Swaps in a minibinder against a SET domain protein

The target is a SET domain-containing protein from Hyphomicrobiales.

Target sequence: MSRAKVSVRKSKKHGRGLFADEHIPKGTAVIHYAGQKISKKEGARRARFYDSIGYCPLFNFNEKYDIDALVGGNESIYINHSKRPNMAAYALRSTISFETLRDIKPDEELLFDYGFKPERPKKFT

Starting binder, 84 residues: QNLSKKQLREIQKELVASMKKNGIDPSLVSSFEKEMTKAIEEGKDDDDIKEILAKAMFQMYMQIGELPEDELLALAKKLMSRFN

The predicted pose of the binder on its target:
Amino acid sequence: MSRAKVSVRKSKKHGRGLFADEHIPKGTAVIHYAGQKISKKEGARRARFYDSIGYCPLFNFNEKYDIDALVGGNESIYINHSKRPNMAAYALRSTISFETLRDIKPDEELLFDYGFKPERPKKFT
Amino acid sequence: QNLSKKQLREIQKELVASMKKNGIDPSLVSSFEKEMTKAIEEGKDDDDIKEILAKAMFQMYMQIGELPEDELLALAKKLMSRFN
């Protein structure tokens, strides 16, 4: 469940994207990457299928698990990639939380750098 | 650049035929047919249609012991490649 008002809308370059419906302060935990927690072995198996369709809802959660958002996912799958992201991902104990890196204006698209591994928030380590 | 309703129905028929050939649970086949037909009739865009297809093909893939993996992957790539 999201902690800020967001909506899925058409993105100019990515089909669909996730957008802020309101101002979101810096450091807000907006949404988590929901889905089925699966072993790395099962994730590798499903990756072959996802490669064949050009659509990959797998998130690298930690050394033991991936999260597959095709099963029980939420709108976090619509957060598109950017090399200039406004979101960061943090690995919590049981989930991945997306947090704003700066104040986000209404109607701004939420963007994450897909190449980043999730960081662990210091307050949880 | 959306596919026509005729093109979408052809994709639907091809996947349904593959599901039936491979003994996929009839309730899964029926659910896919209803969801796809409704989406086509409502004029859903290609992104909505692709999501329906991806979920159905994923369910088929999860039954790998009943399907040749290479054949399913080729089908999945073939159907999804029709969307630009």

All structures and effects on binding here are computed predictions, not measurements.

Candidate 1. Problem: How would binding shift if the binder took on A54V, in helix 3? Solution: It is predicted to strengthen. The alanine rests against target Y55, whereas valine reaches target I53 and L70, and its branched, nonpolar side chain probably fills the space beside them better. Elsewhere, binder E51 gains a salt bridge to target R16, while binder K55 slips off target L70. This design becomes the current lead.

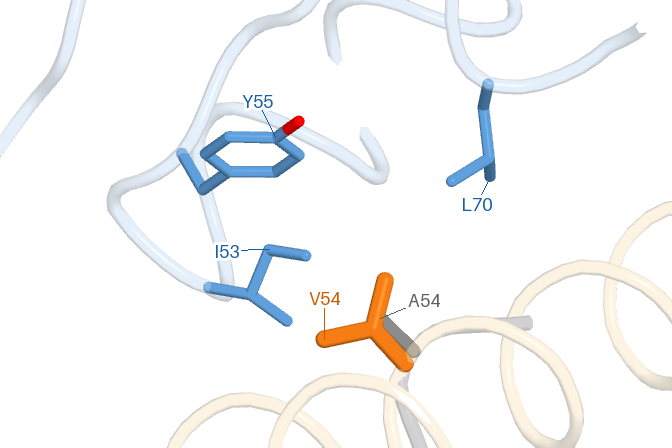
A54V beside target I53, Y55 and L70, with the old side chain gray, the new one orange and target residues blue. Throughout, dashed lines are the polar contacts of just the one model drawn; some don't hold up in repeat predictions, and the text doesn't count them.

Candidate 2. Problem: Does the Y61D variant, altered in helix 3, bind less or more avidly than the current lead? Solution: Far less avidly, by prediction. The tyrosine lies against target R45 and F49 and hydrogen-bonds to the backbone of R45. Aspartate offers only a salt bridge to R45, apparently a poor return for the ring's broad surface. The swap is dropped.

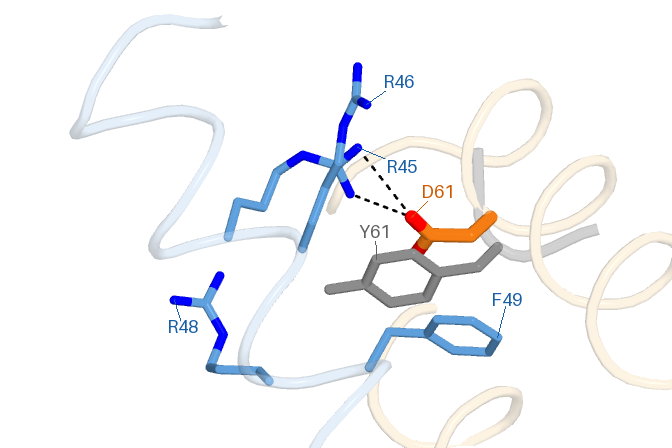
Y61D with target R45, R46, R48 and F49.

Candidate 3. Problem: Would F58N+E69M, in helices 3 and 4, strengthen the binder's grip? Solution: No, the modelled grip is much weaker. In the current lead, F58 nestles among target R46, F49, Y50, L70 and V71, and binder E69 pairs with target R48. The variant cannot be placed reliably on the target, so its contacts are unknown. Losing the well-packed ring is a plausible cause, but this pair cannot establish that. Neither swap is kept.

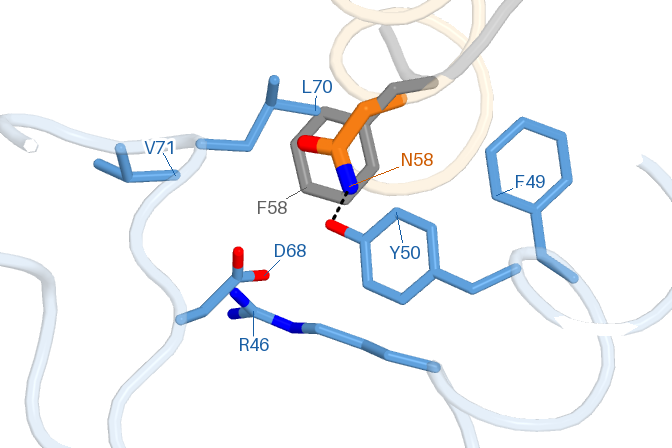
F58N with target R46, F49, Y50, D68, L70 and V71.

Candidate 4. Problem: Would the V54F+Y61F variant, altered twice in helix 3, outcompete the current lead? Solution: No, it is expected to lose by a wide margin. Binder F54 adds target F49, Y50 and Y55 to the valine's partners. Binder F61 still lies against target R45 and F49 and adds R46, but loses the backbone hydrogen bond. Crowding at 54 or the missing hydroxyl at 61 could be responsible. Both swaps are discarded.

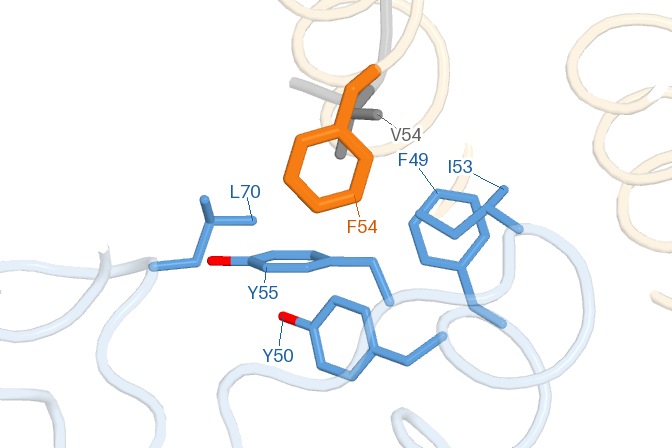
V54F with target F49, Y50, I53, Y55 and L70.

Candidate 5. Problem: How would binding shift with M80I, in helix 4? Solution: It is predicted to stay about the same. Methionine and isoleucine both rest on target I53, so either nonpolar side chain seems adequate here. Binder K55 returns to target L70 without evident benefit. The current lead keeps M80.

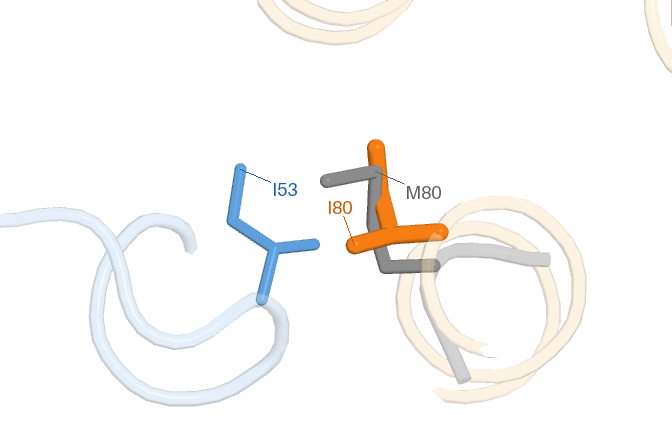
M80I with target I53.

Candidate 6. Problem: Does D45E+M80Q, in a loop and helix 4, make the binder less or more avid? Solution: Much less avid, according to the prediction. The longer glutamate at 45 only grazes target K10, with which the aspartate forms a salt bridge. Binder Q80 still meets target I53, but brings a polar amide to a nonpolar partner. Binder L73 also leaves target R48 and F49. Either swap could be costly, and neither is kept.

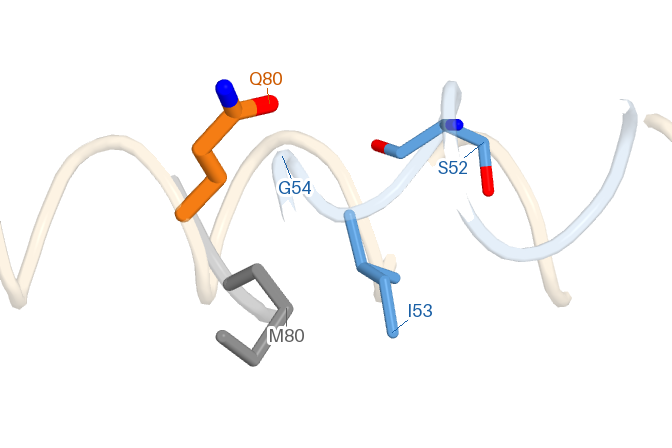
M80Q with target S52, I53 and G54.

Candidate 7. Problem: Would F58V, in helix 3, tighten the binder's hold? Solution: No, the predicted hold is far weaker. Valine keeps target F49 and Y50 but no longer reaches R46, L70 or V71. Since this swap comes alone and remains nonpolar, it suggests that the site needs the size and flat shape of the ring as well as its greasiness. F58 stays.

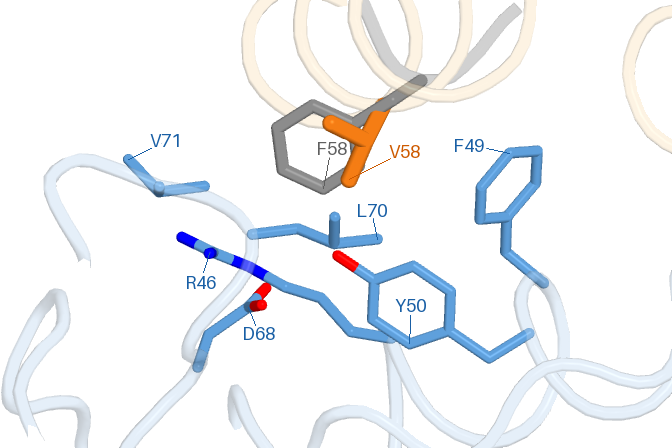
F58V with target R46, F49, Y50, D68, L70 and V71.

Candidate 8. Problem: Would a binder with A76K, in helix 4, outcompete the current lead? Solution: No, it is predicted to lose badly. Alanine only brushes target F49, S52 and I53. Lysine presses against F49 and I53 and hydrogen-bonds to target S52 and the backbone of F49 and D51, while binder L73 loses target S52. Wedging a long, charged side chain here probably costs more than those bonds repay. A76 stays.

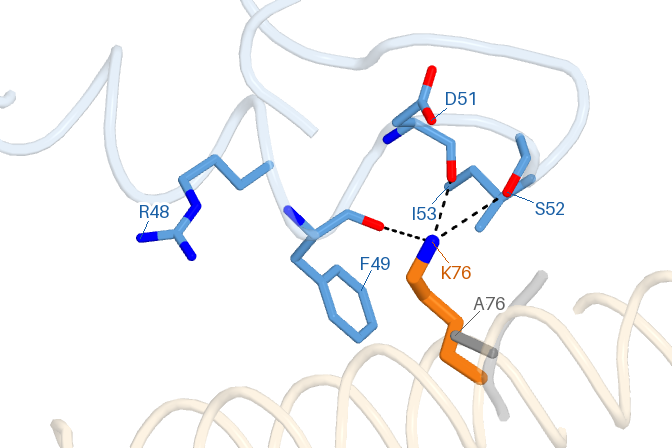
A76K with target R48, F49, D51, S52 and I53.

Candidate 9. Problem: How would binding shift with D47Y+M60Q, both in helix 3? Solution: It is expected to strengthen. Aspartate at 47 touches only target R16, whereas tyrosine spreads across target G15, R16, Y78 and F124. Binder K50 now meets target F124, and binder E51 packs against target Y78 while losing its salt bridge to R16. Position 60 has no lasting contact before or after. The added aromatic packing is a plausible explanation, though neither swap is tested alone. Both join the current lead.

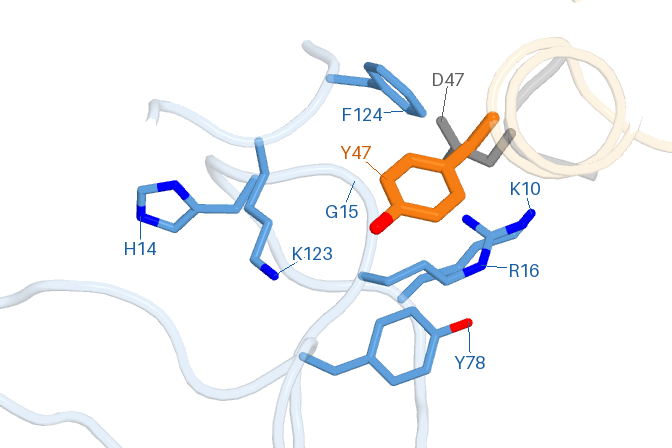
D47Y with target K10, H14, G15, R16, Y78, K123 and F124.

Candidate 10. Problem: Does the K77N variant, altered in helix 4, bind less or more avidly than the current lead? Solution: About equally avidly, as modelled. Both side chains touch target S52, and asparagine adds a hydrogen bond to its backbone. That bond may merely replace one to water, bringing little net gain. K77 stays.

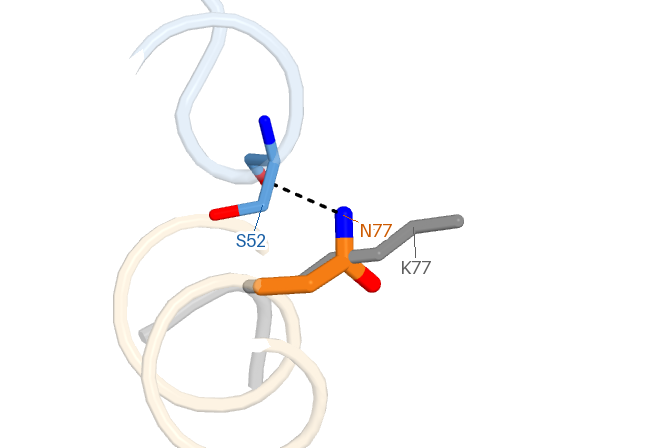
K77N with target S52.

Candidate 11. Problem: Would L73E, in helix 4, strengthen the grip? Solution: No, it is predicted to weaken it. Leucine lies against target R48, F49 and S52. Glutamate keeps S52 and forms a salt bridge with R48, but gives up F49, and binder Y47 and K50 lose target F124. As at position 61, a charge pair seems unable to replace packing on F49. The swap is dropped.

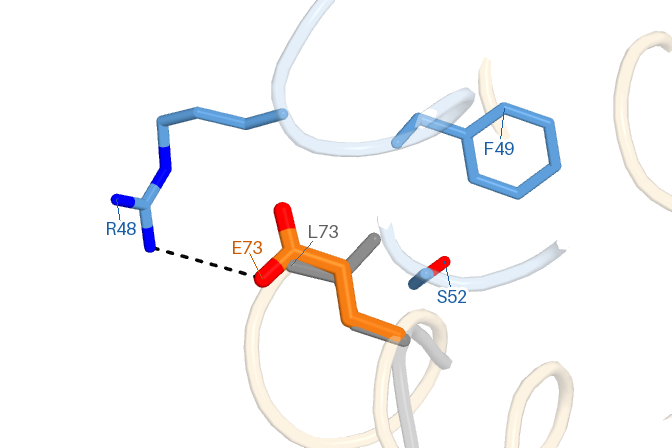
L73E with target R48, F49 and S52.

Candidate 12. Problem: Would Y47W+E69Y, in helices 3 and 4, outcompete the current lead? Solution: No, it would be expected to lose. Tryptophan keeps target G15, R16 and Y78 but misses F124, which binder K50 also loses. Tyrosine at 69 rests on target R48 in place of the salt bridge. The bulkier ring at 47 may fit less well, but the two effects cannot be separated. Neither swap is kept.

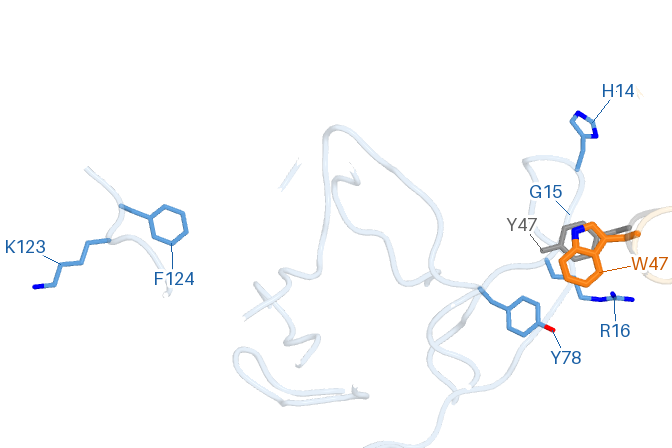
Y47W with target H14, G15, R16, Y78, K123 and F124.

Candidate 13. Problem: How would binding shift with V54L, in helix 3? Solution: It is predicted to weaken. In the current lead, valine touches target I53, Y55, L70 and F124, and leucine retains all but F124. Taken with the alanine and phenylalanine variants, this suggests a snug space that suits valine's intermediate size. V54 stays.

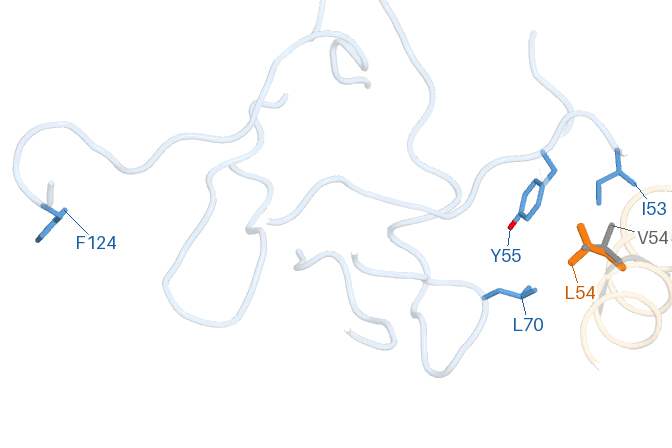
V54L with target I53, Y55, L70 and F124.

Candidate 14. Problem: Does N84H, at the binder's C-terminus, make binding less or more avid? Solution: Predicted binding is essentially unchanged. Asparagine only grazes target T125, and histidine finds no stable partner, so this end probably contributes little. Binder E51 loses its packing on target Y78 at no evident cost. N84 stays.

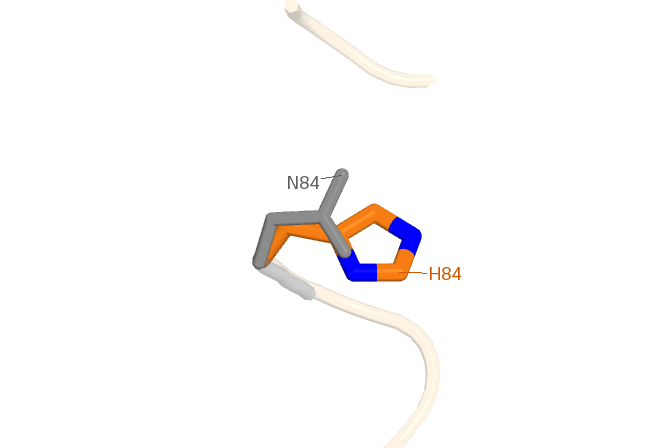
N84H, with no target residue near enough to be drawn.

Candidate 15. Problem: Would E69R, in helix 4, strengthen the grip? Solution: No, modelled binding stays roughly where it was. Reversing the charge removes the salt bridge to target R48, and arginine makes no lasting contact. Neighbouring binder D70 pairs with R48 instead, which may compensate. The current lead keeps E69.

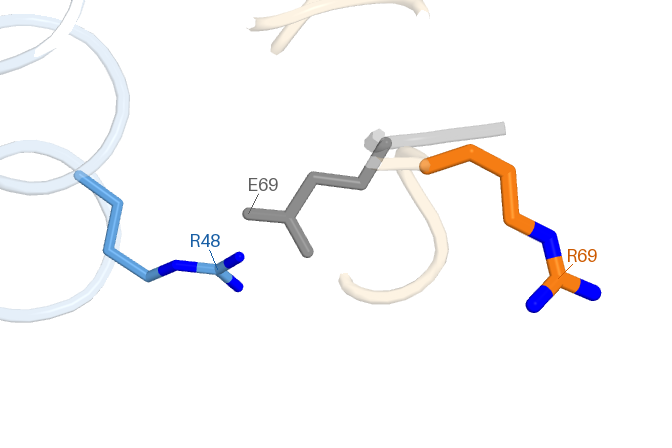
E69R with target R48.

Candidate 16. Problem: Would I64V, in the loop after helix 3, outcompete the current lead? Solution: Plausibly not, as predictions put them about level. Neither side chain holds onto the target. Binder Y47 and K50 lose target F124 here too, which cautions against blaming that loss alone for earlier setbacks. I64 stays.

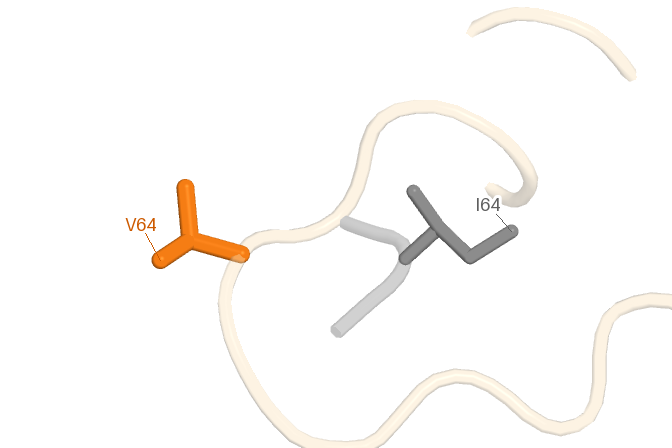
I64V, with the old binder overlaid on the new pose and no target residue near enough to be drawn.

Candidate 17. Problem: How would binding shift with E69W+K77M, both in helix 4? Solution: It is expected to weaken. Tryptophan lies against target R48 without the salt bridge, and methionine touches target S52 as lysine does. Between them, binder L73 loses R48 and S52. Disturbed packing along this helix may be the cause, though neither swap can be singled out. Both are discarded.

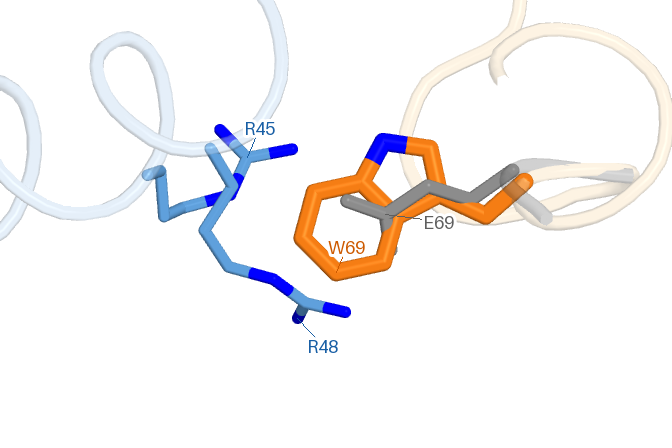
E69W with target R45 and R48.

Candidate 18. Problem: Does K55Y+F58Q, in helix 3, bind less or more avidly than the current lead? Solution: Less avidly, by prediction. Binder position 55 only brushes target L70 as either residue. Glutamine at 58 keeps target F49, Y50 and L70 and hydrogen-bonds to target Y50 and D68, but loses R46 and V71. Those bonds may only partly replace the ring's packing, although F58Q is not tested alone. Neither swap is kept.

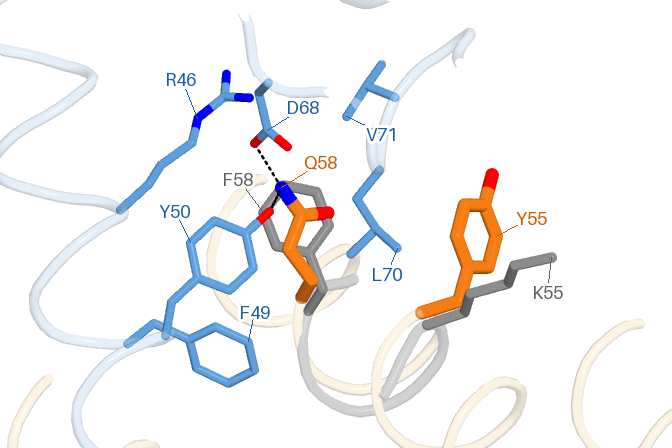
F58Q and K55Y with target R46, F49, Y50, D68, L70 and V71.

The best design overall is candidate 9, which carries D47Y+A54V+M60Q. It has a confidently modelled interface and is predicted to bind far better than the starting binder.

Final sequence: QNLSKKQLREIQKELVASMKKNGIDPSLVSSFEKEMTKAIEEGKDDYDIKEILVKAMFQQYMQIGELPEDELLALAKKLMSRFN

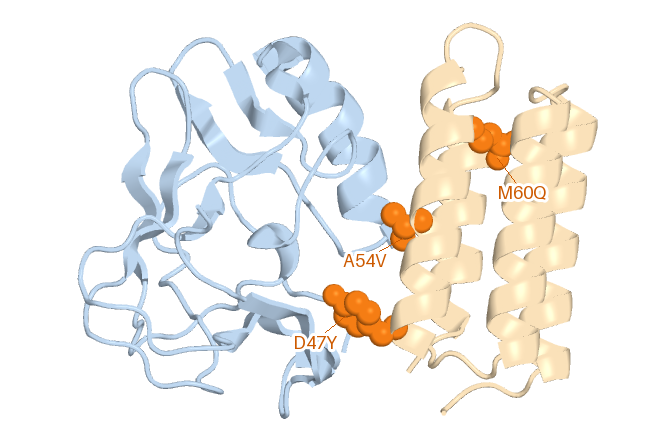
The final complex, with the target pale blue, the binder pale orange and the side chains that differ from the start as orange spheres.

The predictions favor a binder whose helices 3 and 4 cover target F49 and its neighbours with well-fitted, mostly nonpolar side chains. They favor phenylalanine at binder 58, among target R46, F49, Y50, L70 and V71, and tyrosine at 61, against target R45 and F49. Binder 54 does best as valine, beside target I53 and L70, with leucine at 73 and a small residue at 76 next to target F49. Methionine or isoleucine suits 80, against target I53.

Tyrosine at binder 47 appears to extend the interface over target G15, R16, Y78 and F124, though its benefit is seen only together with M60Q. Binder D45 and D48 supply salt bridges to target R16, while 64, 69, 77 and 84 each tolerate the single swap tried there.

The predictions argue against shrinking the ring at 58, enlarging 54 beyond valine, forcing lysine into 76, or trading packing at 61 and 73 for salt bridges. On this target, they favor close fit over added polar bonds.